# Mutating a minibinder against a bacterial PIN family protein

A phenylalanine at the end of a helix, just before a pair of glycines, marked the binding site on this target, the putative PIN family toxin component of a bacterial toxin-antitoxin system. The binder was a 63-residue miniprotein with three helices. All structures and binding effects described here were computed rather than measured, and they may be mistaken.

Target sequence: MITAVADTNIYISALLFGGPCETILSMARSGLIALYHSPPIERELRRTLRDKFGWSDLQVRDAITELRALSGRILPTLHFDNVVGDEPDHRILECAVSARADYLITGDKRHLQPLKHFRGVQIVSPRTFLNLFR

Starting binder: MTLEEKIEEAKKMAARHVRLAMNDPDFDKYVDAADDADEGQSEAALFKRLYKRELKRLLRLLQ

At the start, that phenylalanine, target F17, lay against binder M13, H17, V31, A34 and Y51. Binder Y30 rested among target N9, I12, S13 and L16, and salt bridges flanked this largely nonpolar patch. Each variant was made from the best design so far and compared with it.

## D36→E

Lengthening this loop aspartate by one methylene sharply reduced predicted binding. Binder D36 had formed a salt bridge with target R127, whereas the glutamate only grazed target F17 and G19. The binder shifted, and its M13 and H17 left target F17. Keeping the charge was apparently not enough to keep the geometry.

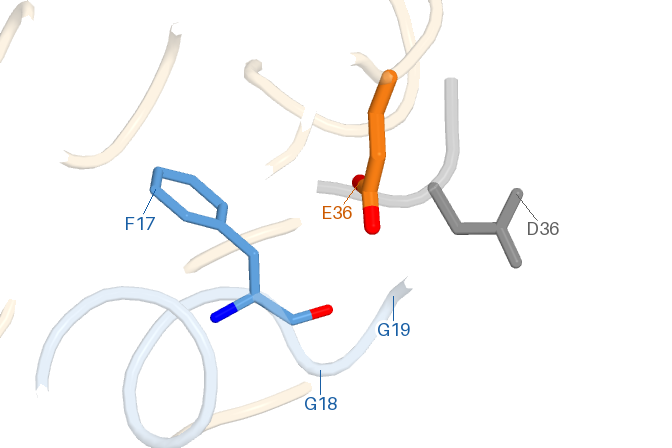
D36→E near target F17, G18 and G19, with the old binder laid onto the new pose, the old side chain gray, the new one orange and target residues blue. In every panel, a dashed line is a polar contact in that particular model; some don't hold up in repeat predictions, and the text doesn't count them.

## D38→V

With valine at loop position 38, the modelled interface improved. The aspartate's hydrogen bond to target N131 and salt bridge with R134 gave way to packing on target F17, whose ring plausibly suited a nonpolar neighbor. The pose shifted, moving binder H17 from target L16 and F17 to W55. This mutation was carried forward.

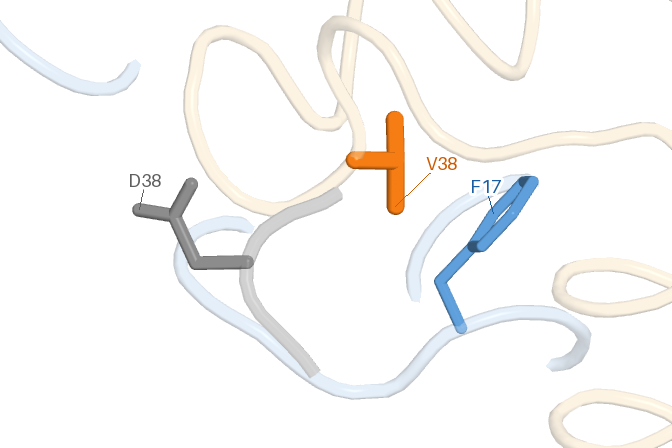
D38→V beside target F17, with the old binder laid onto the new pose.

## H17→Q and E54→A

Computed binding fell steeply with this pair. In helix 1, binder H17 had packed against target W55 and hydrogen-bonded to it, while E54 in helix 3 had brushed it. The variant sat differently, its glutamine and alanine only skimming target T23 and L16, respectively. Losing the hold on W55 may have mattered, but neither mutation was tested alone.

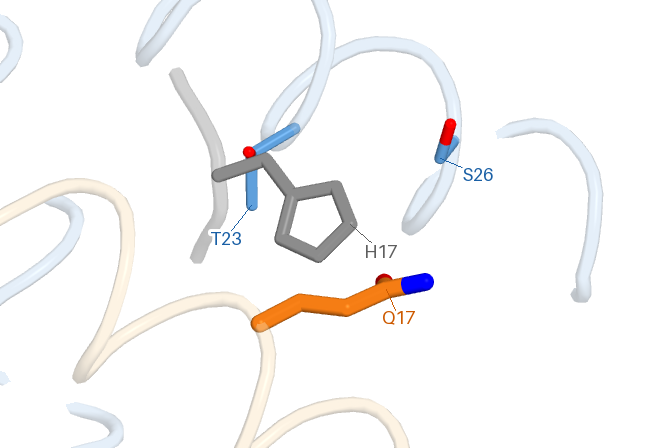
H17→Q near target T23 and S26, with the old binder laid onto the new pose.

## M13→S and A33→I

Together, these mutations were predicted to boost binding. In helix 2, isoleucine turned the alanine's glancing contacts into packing against target N9, I10, S13, C21 and P126. In helix 1, the methionine had scarcely reached target Q59, and serine made no lasting contact. Better filling at position 33 was a plausible cause, though not an isolated one. Both were carried forward.

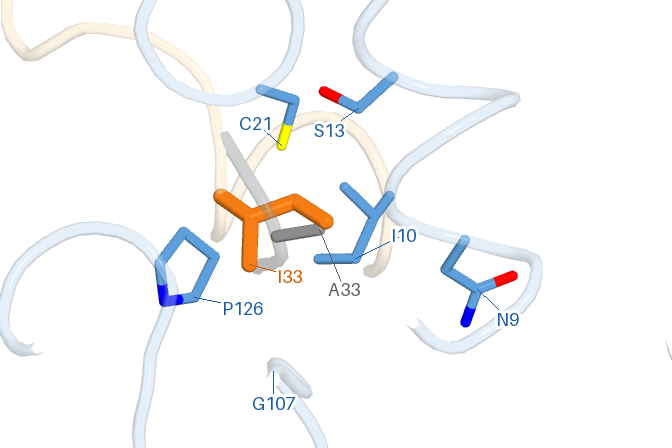
A33→I among target N9, I10, S13, C21, G107 and P126.

## L50→A

Trimming this helix 3 leucine made the modelled interface deteriorate severely. It had rested on target L16 and F17, and without it the binder could not be placed reliably. This particular design seemed to depend on the larger side chain, so leucine stayed.

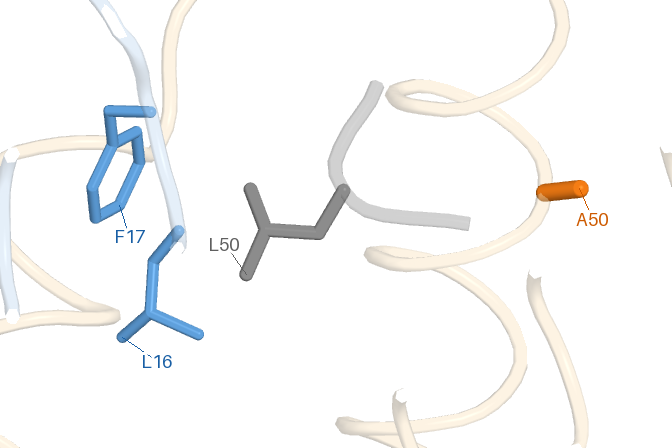
L50→A beside target L16 and F17, with the variant laid onto the earlier pose.

## I33→A, D35→G and L50→A

Predicted binding improved when these mutations came together. Binder A33 returned to light contact, and loop residue G35 gave up the aspartate's faint touch on target G19, P20 and R127. Binder A50 still packed against target L16 and F17, while binder K29 gained packing on target N9 and a salt bridge with D86.

The effect of L50→A therefore depended on its context. A smaller residue 33 or a more flexible loop may have let the binder settle so that alanine sufficed. This variant became the best design so far.

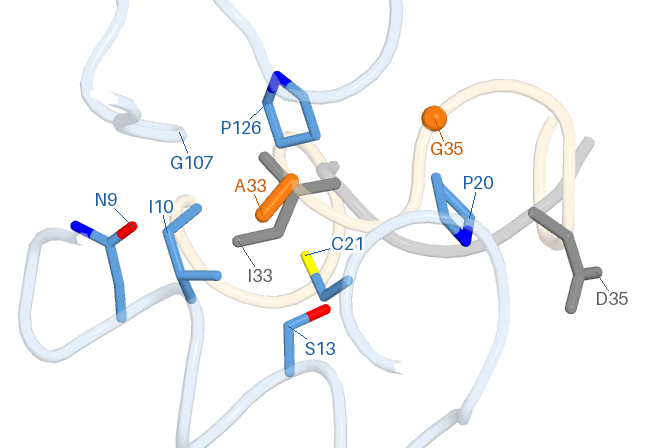
I33→A and D35→G with target N9, I10, S13, P20, C21, G107 and P126.

## R16→Q

Glutamine at this helix 1 position left computed binding about the same. The arginine had packed on target G54 and hydrogen-bonded to its backbone, while glutamine merely brushed target F53. That hydrogen bond thus seemed dispensable, but the mutation was not kept.

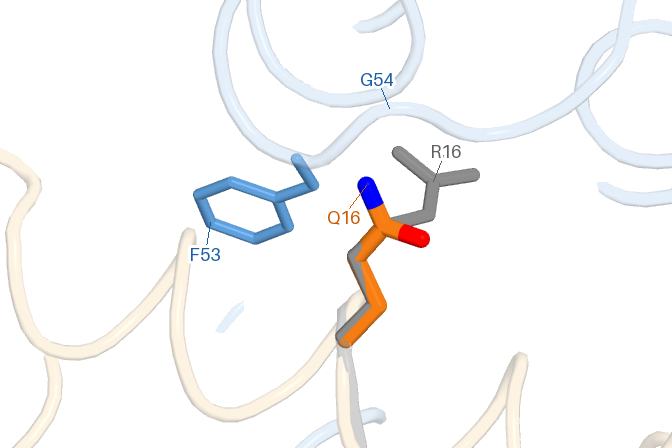
R16→Q near target F53 and G54.

## L58→F

Swapping this helix 3 leucine for phenylalanine made little difference to predicted binding. Both side chains lay against target Q59, a polar partner that probably had little use for more nonpolar surface. Binder R57 traded target W55 for L15. Leucine was retained.

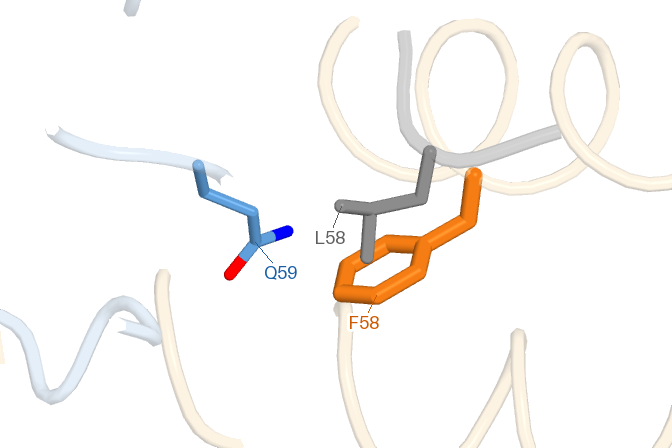
L58→F beside target Q59.

## D36→E and L46→E

These two glutamates were predicted to diminish binding greatly. Binder D36 had paired with target R127, and L46 in helix 3 had covered target F17; the variant had no dependable pose. Burying a carboxylate against a nonpolar ring is generally costly, but D36→E had already fared poorly alone in the starting design, so either could have been responsible.

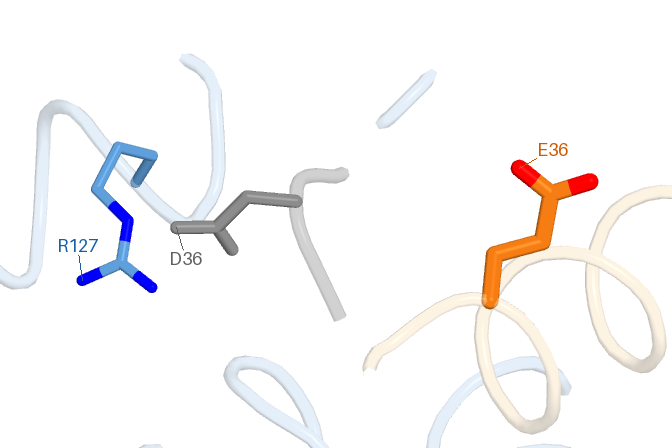
D36→E near target R127, with the variant laid onto the earlier pose.

## L46→M

With methionine at position 46, predicted binding was essentially unchanged. It packed on target F17 as leucine had, and binder L61 picked up a contact with target D62. A nonpolar side chain of similar size appeared to serve equally well, and leucine remained.

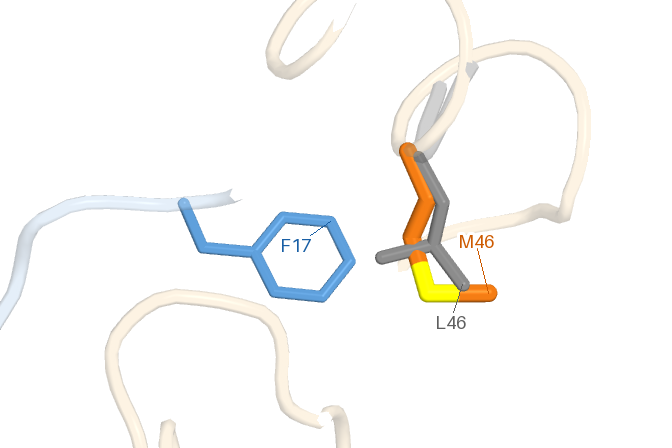
L46→M beside target F17.

## L20→F and R57→G

The modelled interface deteriorated markedly in this variant. In helix 1, leucine had touched target F53, and phenylalanine extended to K52 and G54 as well. In helix 3, glycine lost the arginine's packing on target W55, and binder A50 left target L16. Glycine tends to destabilize helices, and the larger ring may have displaced its neighbors, but the two effects could not be separated.

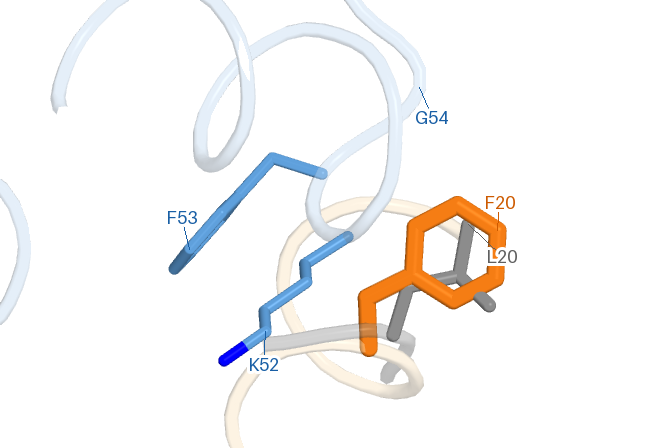
L20→F with target K52, F53 and G54.

## Y30→W, D32→E and E54→F

Computed binding held roughly level with these larger side chains. In helix 2, tryptophan kept the backbone hydrogen bond to target S13, added a hydrogen bond to N9 and reached T48 and K52. Binder E32 lacked the aspartate's salt bridge with target K109, while binder F54 spread from target W55 onto L16 and F53. Gains and losses may have cancelled, and none of the mutations was kept.

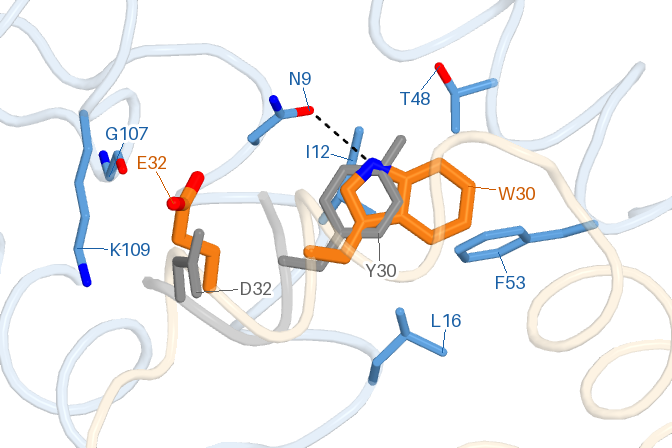
Y30→W and D32→E with target N9, I12, L16, T48, F53, G107 and K109.

## L61→R

Arginine near the end of helix 3 had no clear effect on predicted binding. It formed a salt bridge with target D62, which leucine had only grazed, but binder H17 lost its hydrogen bond to target G54 and binder L58 left target Q59. Peripheral salt bridges compete with water, perhaps limiting the benefit. The mutation was set aside.

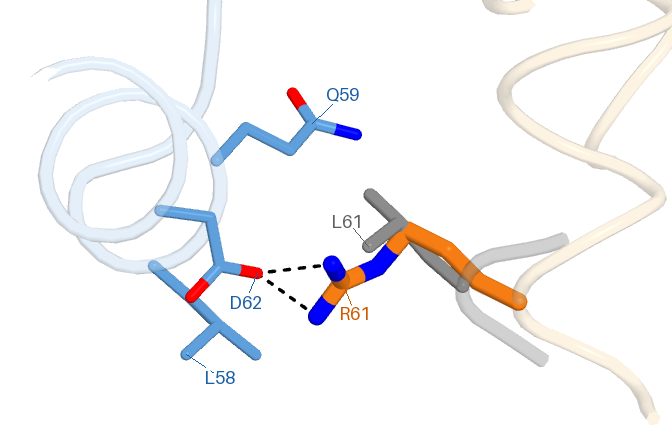
L61→R near target L58, Q59 and D62.

## V31→L and R49→Y

Predicted binding was much reduced by this combination. Binder V31 in helix 2 and R49 in helix 3 had both packed on target F17, with the arginine also hydrogen-bonding to its backbone. Leucine found no stable contact, and tyrosine hardly reached F17. Fit around the ring seemed to matter more than hydrophobicity alone, though each mutation's share was unknown.

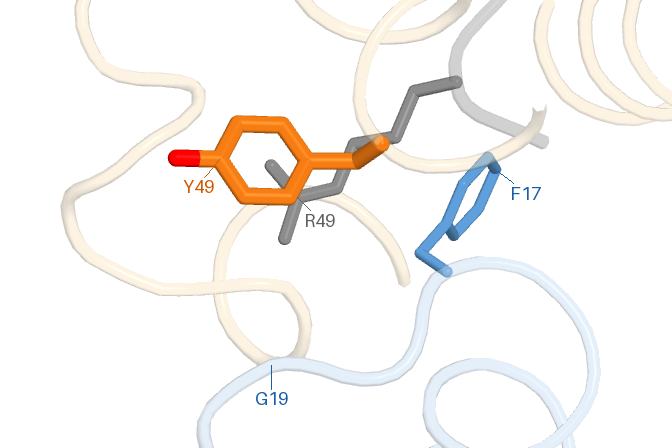
R49→Y near target F17 and G19.

## F27→Y

Adding a hydroxyl to this helix 2 ring left the modelled interface about as good as before. Tyrosine preserved the packing on target F17, suggesting room for either aromatic residue, although binder K29 lost its salt bridge with target D108. Phenylalanine stayed.

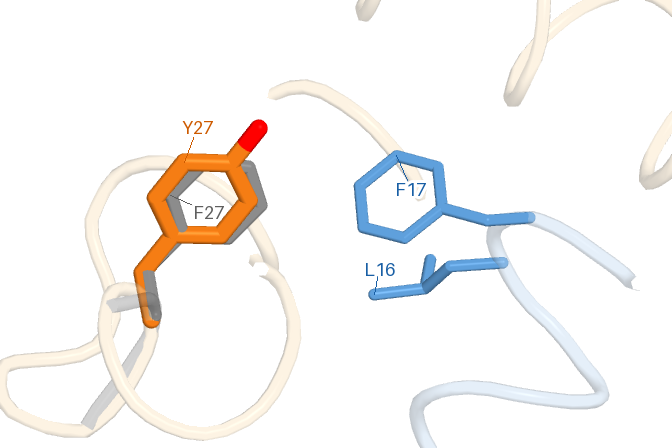
F27→Y beside target L16 and F17.

## Y30→Q and E54→R

Computed binding dropped a long way with these mutations, and no reliable pose emerged. Binder Y30 had nestled among target N9, I12, S13, L16 and F53, and binder E54 had leaned on target W55. Glutamine probably could not replace the ring's broad surface, but this variant alone could not rule out the charge reversal.

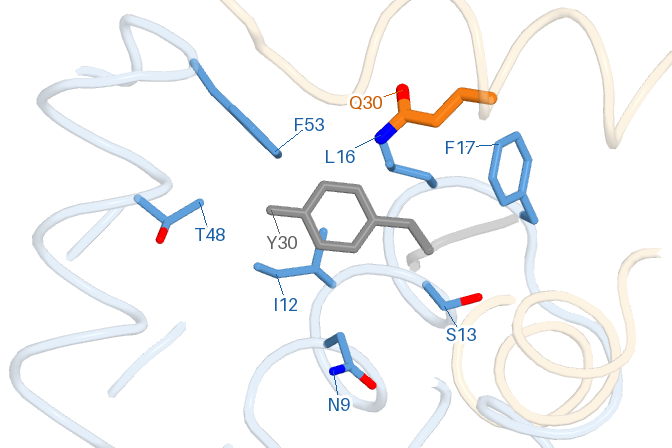
Y30→Q among target N9, I12, S13, L16 and F53, with the variant laid onto the earlier pose.

## H17→Q, K48→E and E54→R

A large loss of binding was predicted for this set, which yielded no trustworthy pose. Binder H17 had hydrogen-bonded to target W55 and the G54 backbone and, like binder E54, had packed on W55. Binder K48 in helix 3 had made no persistent contact. As in the earlier variant containing H17→Q, disruption around target W55 was a possible cause.

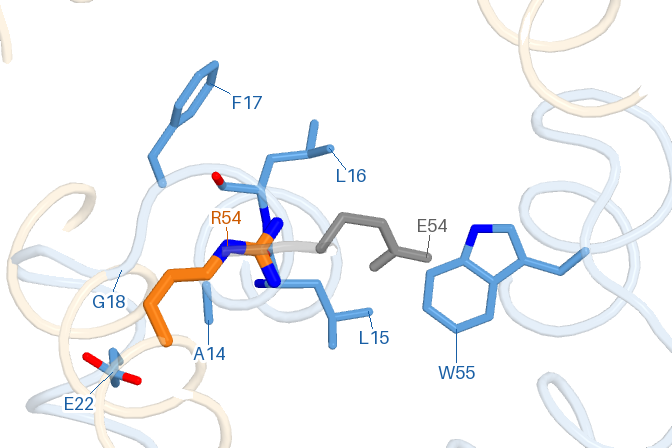
E54→R with target L15, L16, F17, E22 and W55, with the variant laid onto the earlier pose.

## R16→H and E54→R

Predicted binding barely moved with this pair, which was not kept. Binder H16 lost the arginine's hold on target G54, while binder R54 still packed on target W55 and added a hydrogen bond to Q59. That E54→R was tolerated here pointed toward Y30→Q and H17→Q in the preceding two variants, although K48→E or context could have contributed.

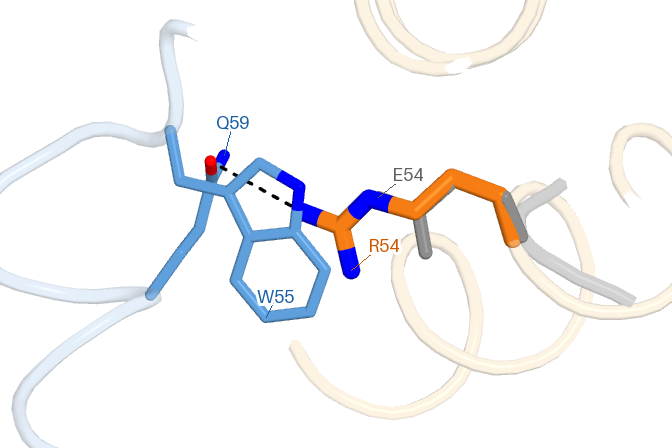
E54→R beside target W55 and Q59.

## The resulting design

The best design overall came from the variant combining I33→A, D35→G and L50→A.

Final binder: MTLEEKIEEAKKSAARHVRLAMNDPDFDKYVDAAGDAVEGQSEAALFKRAYKRELKRLLRLLQ

It differed from the start by M13→S, D35→G, D38→V and L50→A, since position 33 had returned to alanine. Its predicted binding was greatly improved over the start, and its interface was modelled with confidence.

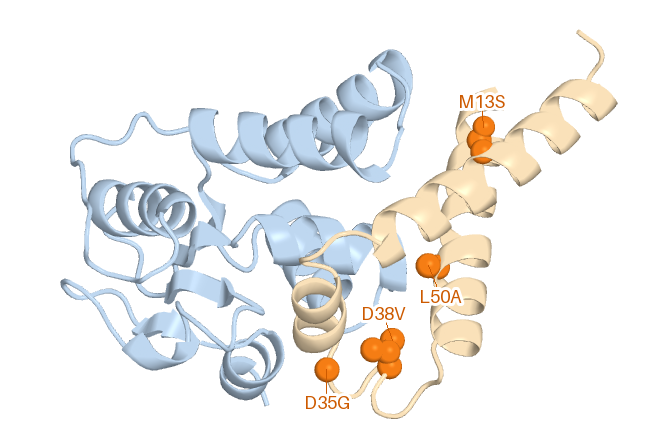
The whole final complex, with the target pale blue, the binder pale orange and side chains that differ from the start as orange spheres.

## What this target wants from a binder

The predictions favored a close, mostly nonpolar enclosure for target F17, built from binder F27, V31, A34, V38, L46 and A50, with R49 and R53 hydrogen-bonding to the nearby target backbone. Valine was preferred to aspartate at 38, while tyrosine at 27 and methionine at 46 were tolerated. Beside this enclosure, they favored a large aromatic residue at binder position 30, histidine at 17 against target W55, and leucine at 20 against target F53, though this evidence came from combined mutations.

Around the edge, the favored design matched charges: binder D24 and D26 with target K52, binder K29 with target D86 and D108, binder D32 with target K109, and binder D36 with target R127. Binder positions 16, 54, 58 and 61 accepted alternatives without predicted gain.

The predictions argued against glutamate at 36, and against combinations that put glutamine at 17 or 30, placed a charge at 46, paired L20→F with R57→G, or paired V31→L with R49→Y. Alanine at 50 was favored only alongside A33 and G35, so those residues are best treated as a set.